How a two-helix minibinder reads one face of riboflavin synthase

The surface covered here is a mixed one: a greasy stripe along a helix near the end of the target chain, a patch of strands that includes the start of the chain, and loops that bring charged side chains to the rim. The target is bacterial riboflavin synthase, the enzyme that makes vitamin B2, and the binder is an 81-residue minibinder that lays two helices across this face. The complexes are models, and each verdict on binding is a prediction drawn from how the modelled interface scores, not a measurement.

Target sequence: MFTGIIEAVGTLAAIEPRGSQVGLAIEAPAITAGVRVGDSIAVNGACLTVTKIEGGRLFFDAVRETLERTSLGDQRAGARVNVERAMRADGRLDGHIVQGHVDGTGRVEALERDGDDVTFRVACGPEIARYLVPKGSVAIDGVSLTVVDVSDKGFDVALIPHTLKETNLGDRRPGDRVNLEADVLGKYVLNYLERTRSG

Starting binder sequence: MSEEAAELLDEMRQLRRLIMFFQMKRNSALANIEYVEKYGESGEVRAALAFLRAMVRIAERNVRKLRREYREVRRRYRRAQ

Backbone model:
């Protein structure tokens, strides 16, 4: 289970081909002490499994398709990436719904300063936009944010100074690909409403 | 800082992340209620609203439970310093 509350900004230390897979190494000393081999880590919102740990560095193997279908495929060594450890299941919570999958990608369209805040505009297709509502939630590169405006061509969010400081979103530029995950509640709502169209 | 205090601090951070997550889920459910109410009063709209209102209640219950746990862990952390 992932919350969309980023724990650290890590650095992509290496990307190495391994046949049909790609090895990733991420320097993230701030969170490594609590991580074990086999744990799931969200990297820019993409769920990866830890294969090795050396000091403050976490290693992962990903199939090439994962890199092609996510913004991870655009990254190079030195890139800053948002990191969140998976929450351990321990029977602590009742009835919650767990998310942790990239639904697709979007493109950064604009970043416009408004005082200390940034209006962050993302172009995406209707396959994601259909699930978004104003004041609802969306995750961008693993960061849960509140939707301001939405259309069938995209949406925007407001990035406050804390978010710009504590995530990689301030590093984004127009044209950059970003991972998107729609709030599961929007998916359930549309499931109910689409049943009305069966007639 | 001791290893025990460091572990308790990490647990507090995890609980805070969960509290924020359910607060955001509550707010998203409320936003979806507002959106769905514009669709009228069909049986499907009523079912969607019932689901969303249940999600608000679940999120609020989880926040209360997590805040209690956070306070207990914080008490232990203060003793470990």
């Amino acid at each position: 289970m992932f919350t969309g509350i980023i724990e650290a900004v890590g650095t992509l230390a290496a990307i190495e081909p391994r046949g049909s897979q790609v090895g990733l190494a991420i320097e993230a000393p701030a969170i490594t002490a609590g991580v074990r081999v086999g744990d799931s880590i969200a990297v820019n919102g993409a769920c990866l499994t830890v294969t090795k740990i050396e000091g403050g560095r976490l290693f992962f193997d990903a199939v090439r398709e994962t890199l092609e279908r996510t913004s991870l495929g655009d990254q190079r060594a030195g890139a800053r990436v948002n990191v969140e450890r998976a929450m351990r299941a321990d029977g602590r919570l009742d009835g919650h719904i767990v998310q942790g999958h990239v639904d697709g990608t979007g493109r950064v369209e604009a970043l416009e300063r408004d005082g200390d805040d940034v209006t962050f505009r993302v172009a995406c297709g209707p396959e994601i936009a259909r699930y978004l509502v104003p004041k609802g939630s969306v995750a961008i590169d693993g960061v849960s944010l509140t939707v301001v405006d939405v259309s069938d061509k995209g949406f925007d969010v407001a990035l406050i100074p804390h978010t710009l400081k504590e995530t990689n979103l301030g590093d984004r530029r127009p044209g950059d690909r970003v991972n998107l995950e729609a709030d599961v509640l929007g998916k359930y709502v549309l499931n109910y409403l689409e049943r009305t169209r069966s007639g | 800082m001791s290893e025990e205090a460091a572990e308790l601090l990490d647990e507090m951070r995890q609980l805070r992340r969960l509290i924020m997550f359910f607060q955001m889920k509550r707010n998203s459910a409320l936003a979806n209620i507002e959106y769905v109410e514009k669709y009228g009063e069909s049986g499907e709209v009523r079912a969607a609203l019932a689901f969303l209102r249940a999600m608000v209640r679940i999120a609020e219950r989880n926040v209360r439970k997590l805040r209690r746990e956070y306070r207990e862990v914080r008490r232990r952390y203060r003793r470990a310093q």

In the starting model, the binder's first helix runs over the strands. Its Arg17 forms salt bridges with the target's Glu7 and Glu84, Phe21 packs on the target's Met1 and Thr3, and Met24 packs on Ser144 and Leu145. Farther along, binder Lys25 pairs with target Asp183, and binder Glu34 with target Lys135. The second helix covers the greasy stripe: binder Phe51 packs on target Leu185, Tyr188 and Tyr192, and binder Leu52 on target Val189. This design is the first template.

The first mutant carries p.Lys25Gln in helix 1 and p.Ile58Met, p.Leu66Thr and p.Glu69Arg in helix 2. It is predicted to bind about as well as the template, which stays in place. Gln25 loses the salt bridge to target Asp183, and Thr66 gives up most of the packing on target Arg92 and Leu93. Met58 still packs on the target's Gly95 and adds Asp94, while Arg69 exchanges a salt bridge with target Arg92 for one with target Asp90. These gains and losses may roughly cancel, though the set cannot show which matter.

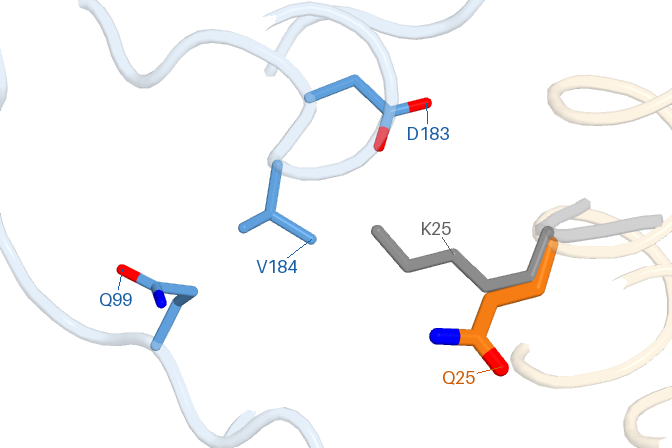
Close-up of p.Lys25Gln, with the old side chain gray, the new one orange, and the target's Gln99, Asp183 and Val184 blue. Dashes in these pictures mark polar contacts in a single prediction; a bond that most other predictions lack is treated as absent in the text.

The next mutant combines p.Leu15Ile, p.Leu18Met and p.Asn27Leu in helix 1 with p.Phe51Leu in helix 2. It is expected to be a much weaker binder, and the template is kept. The clearest loss is at position 51, where Phe packs on the target's Leu185, Tyr188 and Tyr192 and Leu holds no steady contact. Met18 also loses target Met1 but keeps Met87. Losing the aromatic ring at 51 probably hurts, but four changes arrive together and none can be blamed alone.

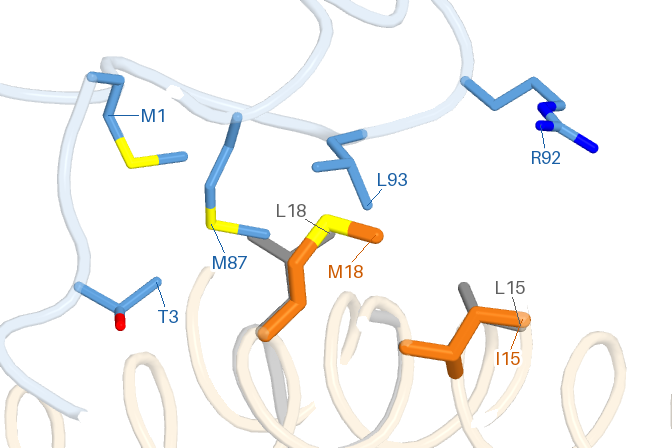
Close-up of p.Leu18Met and p.Leu15Ile, with the target's Met1, Thr3, Met87, Arg92 and Leu93.

A single change follows in helix 1, p.Asn32His. This mutant is predicted to bind better, and it becomes the template. Asn32 packs only on target Val189, whereas His32 reaches target Val133, Leu185 and Val189. The larger, aromatic side chain plausibly suits this mostly nonpolar pocket better. Nearby, binder Ser28 also gains a hydrogen bond to the backbone of target Ser137.

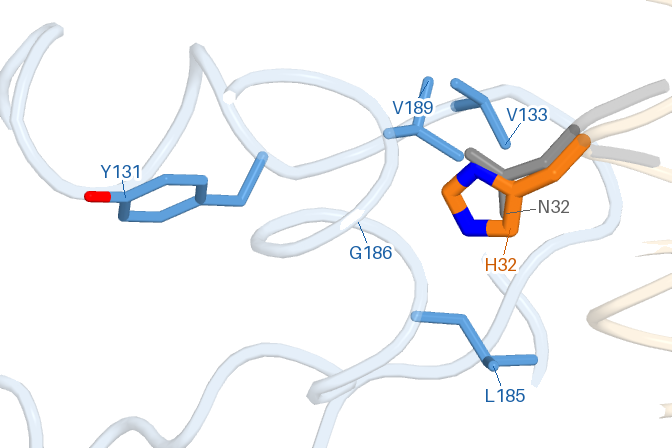
Close-up of p.Asn32His, with the target's Tyr131, Val133, Leu185, Gly186 and Val189.

On this new template, one mutant brings p.Tyr39Ile near the end of helix 1 and p.Ala47Lys, p.Ala48Val and p.Leu52Phe in helix 2. It is predicted to bind much worse and is set aside. Lys47 loses the packing that Ala47 has on target Tyr192; Val48 leaves that tyrosine for target Val189 and Leu193; Phe52 stays on Val189. Elsewhere, binder His32 loses target Leu185, and Ser28 loses its hydrogen bond to Ser137. A long charged side chain at 47 may fit poorly against a tyrosine, but the four changes cannot be separated.

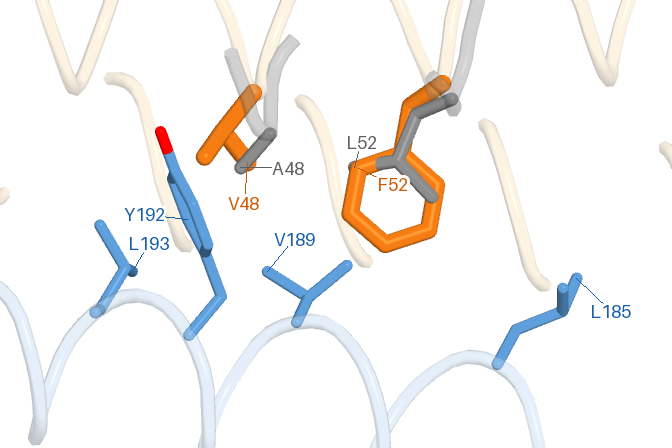
Close-up of p.Ala48Val and p.Leu52Phe, with the target's Leu185, Val189, Tyr192 and Leu193.

Another mutant enlarges side chains on both helices: p.Met20Tyr and p.Met24Phe in the first, p.Val45Trp and p.Leu52Phe in the second. Again the prediction is much worse binding, and the template holds. In the template, Met20 packs on target Ile5, Met24 on target Ser144 and Leu145, and Leu52 on target Val189. The mutant cannot be placed reliably, so its new contacts cannot be read. Four bulkier side chains may be too much to accommodate, but that is only a guess.

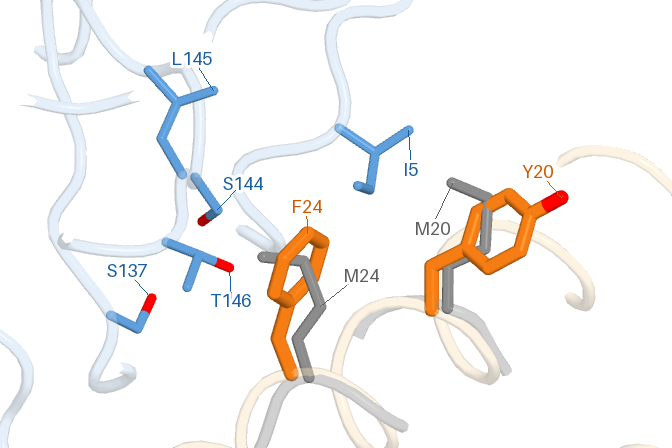
Close-up of p.Met24Phe and p.Met20Tyr, with the target's Ile5, Ser137, Ser144, Leu145 and Thr146.

In the loop between the helices, p.Glu44Trp is tried alone. The mutant is expected to be a weaker binder, so it is not carried forward. Oddly, Trp44 makes more contact than Glu44: it keeps target Tyr192 and adds Arg195 and Thr196. The contacts do not explain the drop; they only show that more packing here does not guarantee a better prediction.

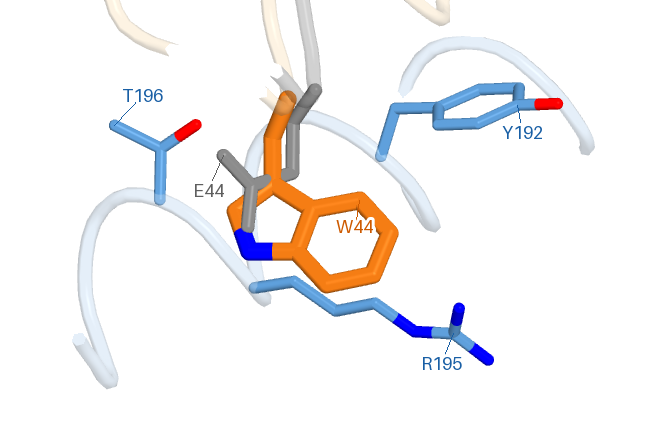
Close-up of p.Glu44Trp, with the target's Tyr192, Arg195 and Thr196.

Four changes in helix 1 come next: p.Asp10Gly, p.Arg17Lys, p.Met24Asn and p.Ala31Val. The mutant is predicted to bind much worse, and the template remains. Gly10 cannot make Asp10's salt bridge with target Arg85, and Asn24 loses the packing on target Ser144 and Leu145. Lys17 keeps its salt bridges with target Glu7 and Glu84 but loses a hydrogen bond to the backbone of Arg85 and much of its packing. Val31 still packs on target Lys135. Several supports weaken at once, which fits the outcome without ranking them.

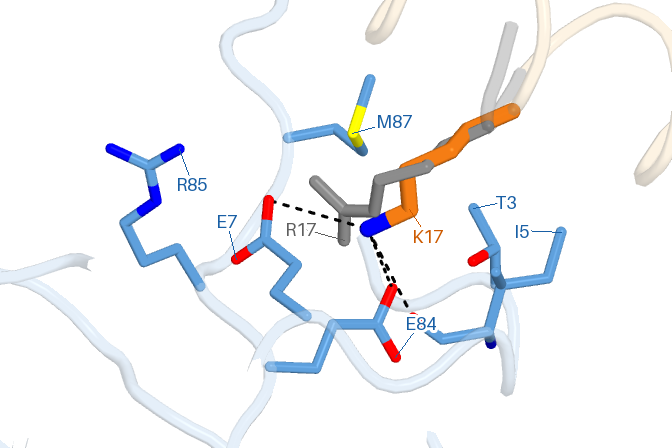
Close-up of p.Arg17Lys, with the target's Thr3, Ile5, Glu7, Glu84, Arg85 and Met87.

The same arginine changes again in a mutant with p.Arg17Tyr and p.Ala31Pro in helix 1, p.Glu44His in the loop and p.Ala48Leu in helix 2. It, too, is expected to be a much weaker binder, and the template does not change. There is no trustworthy placement from which to read the new contacts. Tyr17 lacks the positive charge that pairs with target Glu7 and Glu84, and proline is known to disrupt helices, so either could contribute; the mutant does not say how much.

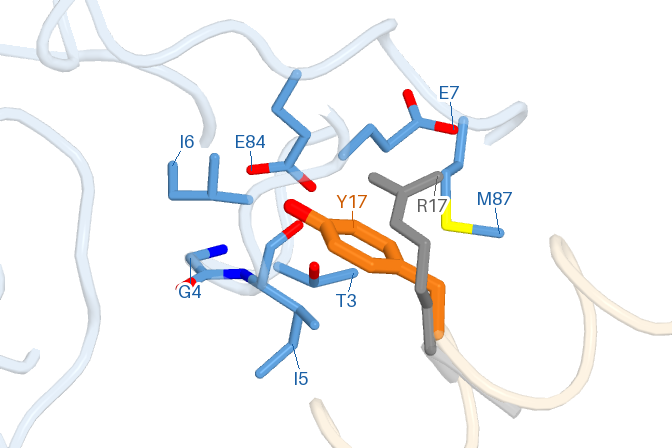
Close-up of p.Arg17Tyr, the mutant laid onto the earlier design's pose, with the target's Thr3, Gly4, Ile5, Ile6, Glu7, Glu84 and Met87.

Next come p.Lys25Arg and p.Tyr35Phe in helix 1 with p.Ala48Leu and p.Met55Gln in helix 2. Predicted binding is about level with the template, which is retained. Arg25 gives up the salt bridge with target Asp183 but hydrogen-bonds to the backbone of target His96. Phe35 stays packed on target Val133. Leu48 spreads over target Tyr188, Val189, Tyr192 and Leu193, while Gln55 has only a light touch on target Leu185. The extra greasy contact from Leu48 may be offset by losses elsewhere, including Ala47's packing on Tyr192.

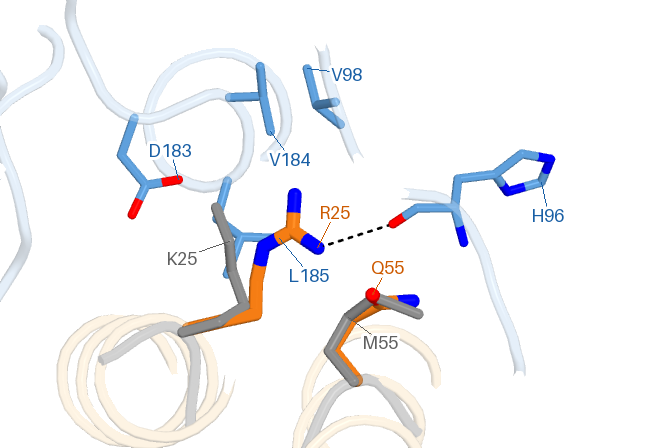
Close-up of p.Lys25Arg and p.Met55Gln, with the target's His96, Val98, Asp183, Val184 and Leu185.

A lone change in helix 2, p.Lys65Arg, gives a mutant predicted to bind about as well as the template, and nothing is carried forward. Lys65 only grazes target Arg92, and Arg65 makes no steady contact. Both side chains are positive, as is Arg92, so little attraction is expected from either.

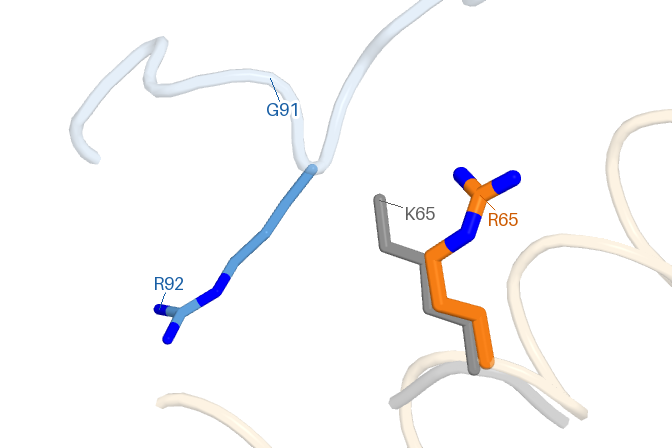
Close-up of p.Lys65Arg, with the target's Gly91 and Arg92.

The change p.Tyr35Phe, in helix 1, now stands alone. The mutant is predicted to be neither better nor worse in any clear way, and the template stays. Both rings pack on target Val133, so the tyrosine's hydroxyl seems to add little.

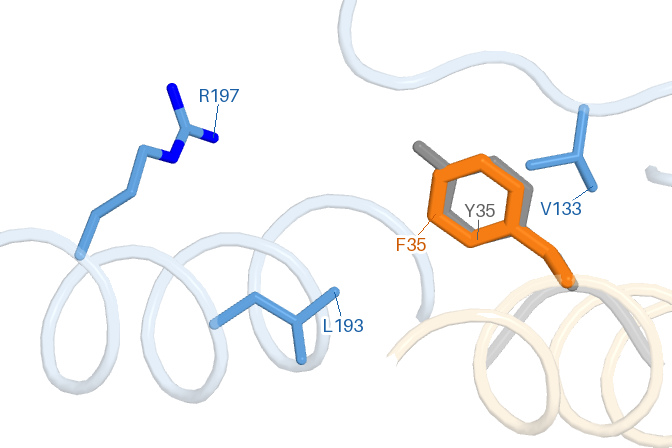
Close-up of p.Tyr35Phe, with the target's Val133, Leu193 and Arg197.

One position earlier, p.Glu34Asp keeps the negative charge on a shorter side chain. The expected strength is again about the same, and the template is unchanged. Asp34 no longer forms the salt bridge that Glu34 makes with target Lys135, probably because it is shorter. That the prediction hardly moves suggests this bridge counts for little.

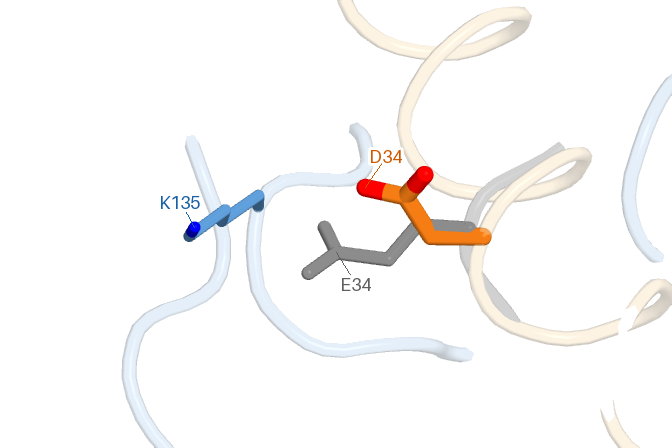
Close-up of p.Glu34Asp, with the target's Lys135.

Toward the start of helix 1, p.Phe21Ile is made by itself. This mutant is predicted to bind much worse, and the template is kept. Phe21 packs on target Met1 and Thr3; Ile21 keeps only Thr3. Arg17 also loses its hydrogen bond to the backbone of target Arg85, and Met20 its packing on target Ile5, despite some new contacts elsewhere. The smaller side chain, with no ring, probably fills this spot less well.

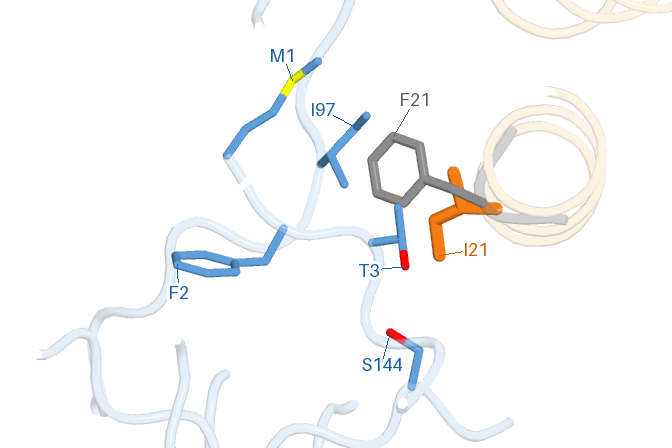
Close-up of p.Phe21Ile, with the target's Met1, Phe2, Thr3, Ile97 and Ser144.

Position 21 changes again in a mutant with p.Phe21His and p.Lys25Asn in helix 1, p.Glu44Asn in the loop and p.Met55Gln in helix 2. It is predicted to bind better and becomes the template. His21 keeps the packing on target Met1 and Thr3 and adds a hydrogen bond to the backbone of Thr3, as a ring that is also polar can. Asn25 loses the salt bridge with target Asp183, Asn44 pairs backbone to backbone with target Tyr192, and Gln55 still packs on target Leu185. His21 is an appealing explanation, but the gain belongs to the four changes together.

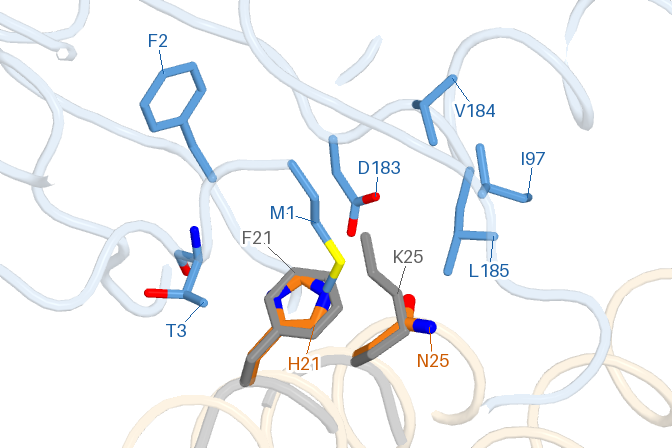
Close-up of p.Phe21His and p.Lys25Asn, with the target's Met1, Phe2, Thr3, Ile97, Asp183, Val184 and Leu185.

Against this template, a mutant takes four changes in helix 2: p.Ala47His, p.Ala48Gly, p.Leu52Lys and p.Glu69Asp. It is expected to be a much weaker binder and is dropped. In the template, Ala47 and Ala48 pack on target Tyr192, Leu52 on target Val189, and Glu69 forms a salt bridge with target Arg92. The mutant's own placement is too uncertain to interpret. Putting a charged lysine where leucine meets valine is a plausible problem, but not an isolated one.

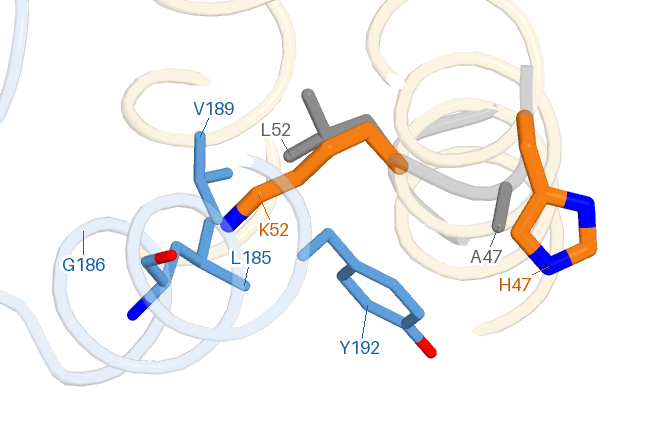
Close-up of p.Ala47His and p.Leu52Lys, the mutant laid onto the earlier design's pose, with the target's Leu185, Gly186, Val189 and Tyr192.

In helix 1, p.Leu15Lys is tested alone. The mutant is predicted to bind about as well as the template, which again stays. Leu15 just brushes target Arg92, and Lys15 makes no steady contact, so there is little to lose directly. The model also drops His21's packing on target Met1 and Glu69's salt bridge with Arg92, yet the prediction barely responds.

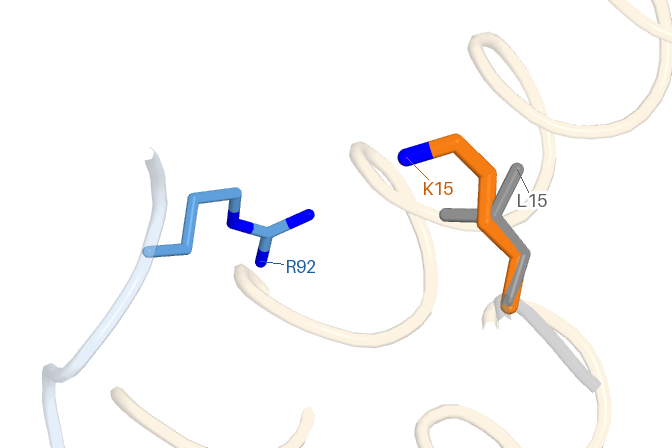
Close-up of p.Leu15Lys, with the target's Arg92.

The best design overall is therefore the template carrying p.Phe21His, p.Lys25Asn, p.Asn32His, p.Glu44Asn and p.Met55Gln. It is predicted to bind much better than the starting design.

Final binder sequence: MSEEAAELLDEMRQLRRLIMHFQMNRNSALAHIEYVEKYGESGNVRAALAFLRAQVRIAERNVRKLRREYREVRRRYRRAQ

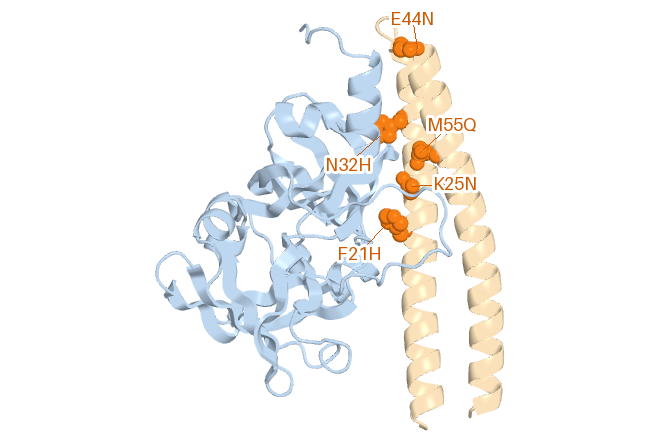
The whole final complex, with the target pale blue, the binder pale orange, and the side chains that differ from the start as orange spheres.

What the predictions favor on this target is a ring at two places in the first helix. At position 32, histidine beats asparagine in a clean comparison, over target Val133, Leu185 and Val189. At 21, beside target Met1 and Thr3, isoleucine alone is much worse than phenylalanine; histidine appears in a better design, though with three other changes. Position 35 needs only the ring, since phenylalanine matches tyrosine there.

Arg17 sits between target Glu7 and Glu84, and a long, positive side chain looks suitable. Lysine and tyrosine both appear in much weaker mutants, but always with other changes. The same caution applies to keeping Met24 on target Ser144 and Leu145, and Phe51 and Leu52 on the greasy helix. Small alanines at 47 and 48 suit target Tyr192, although leucine at 48 is tolerated in one combination.

Other positions are more forgiving. Residue 25 accepts several polar replacements within mixed sets, so its salt bridge with Asp183 does not look essential; nor does the one from Glu34 to Lys135. Lys65 and Leu15 can change with little predicted effect. In the loop, tryptophan at 44 is best avoided, even though it touches more of the target. The predictions reward side chains that match their neighbors, not simply more contact.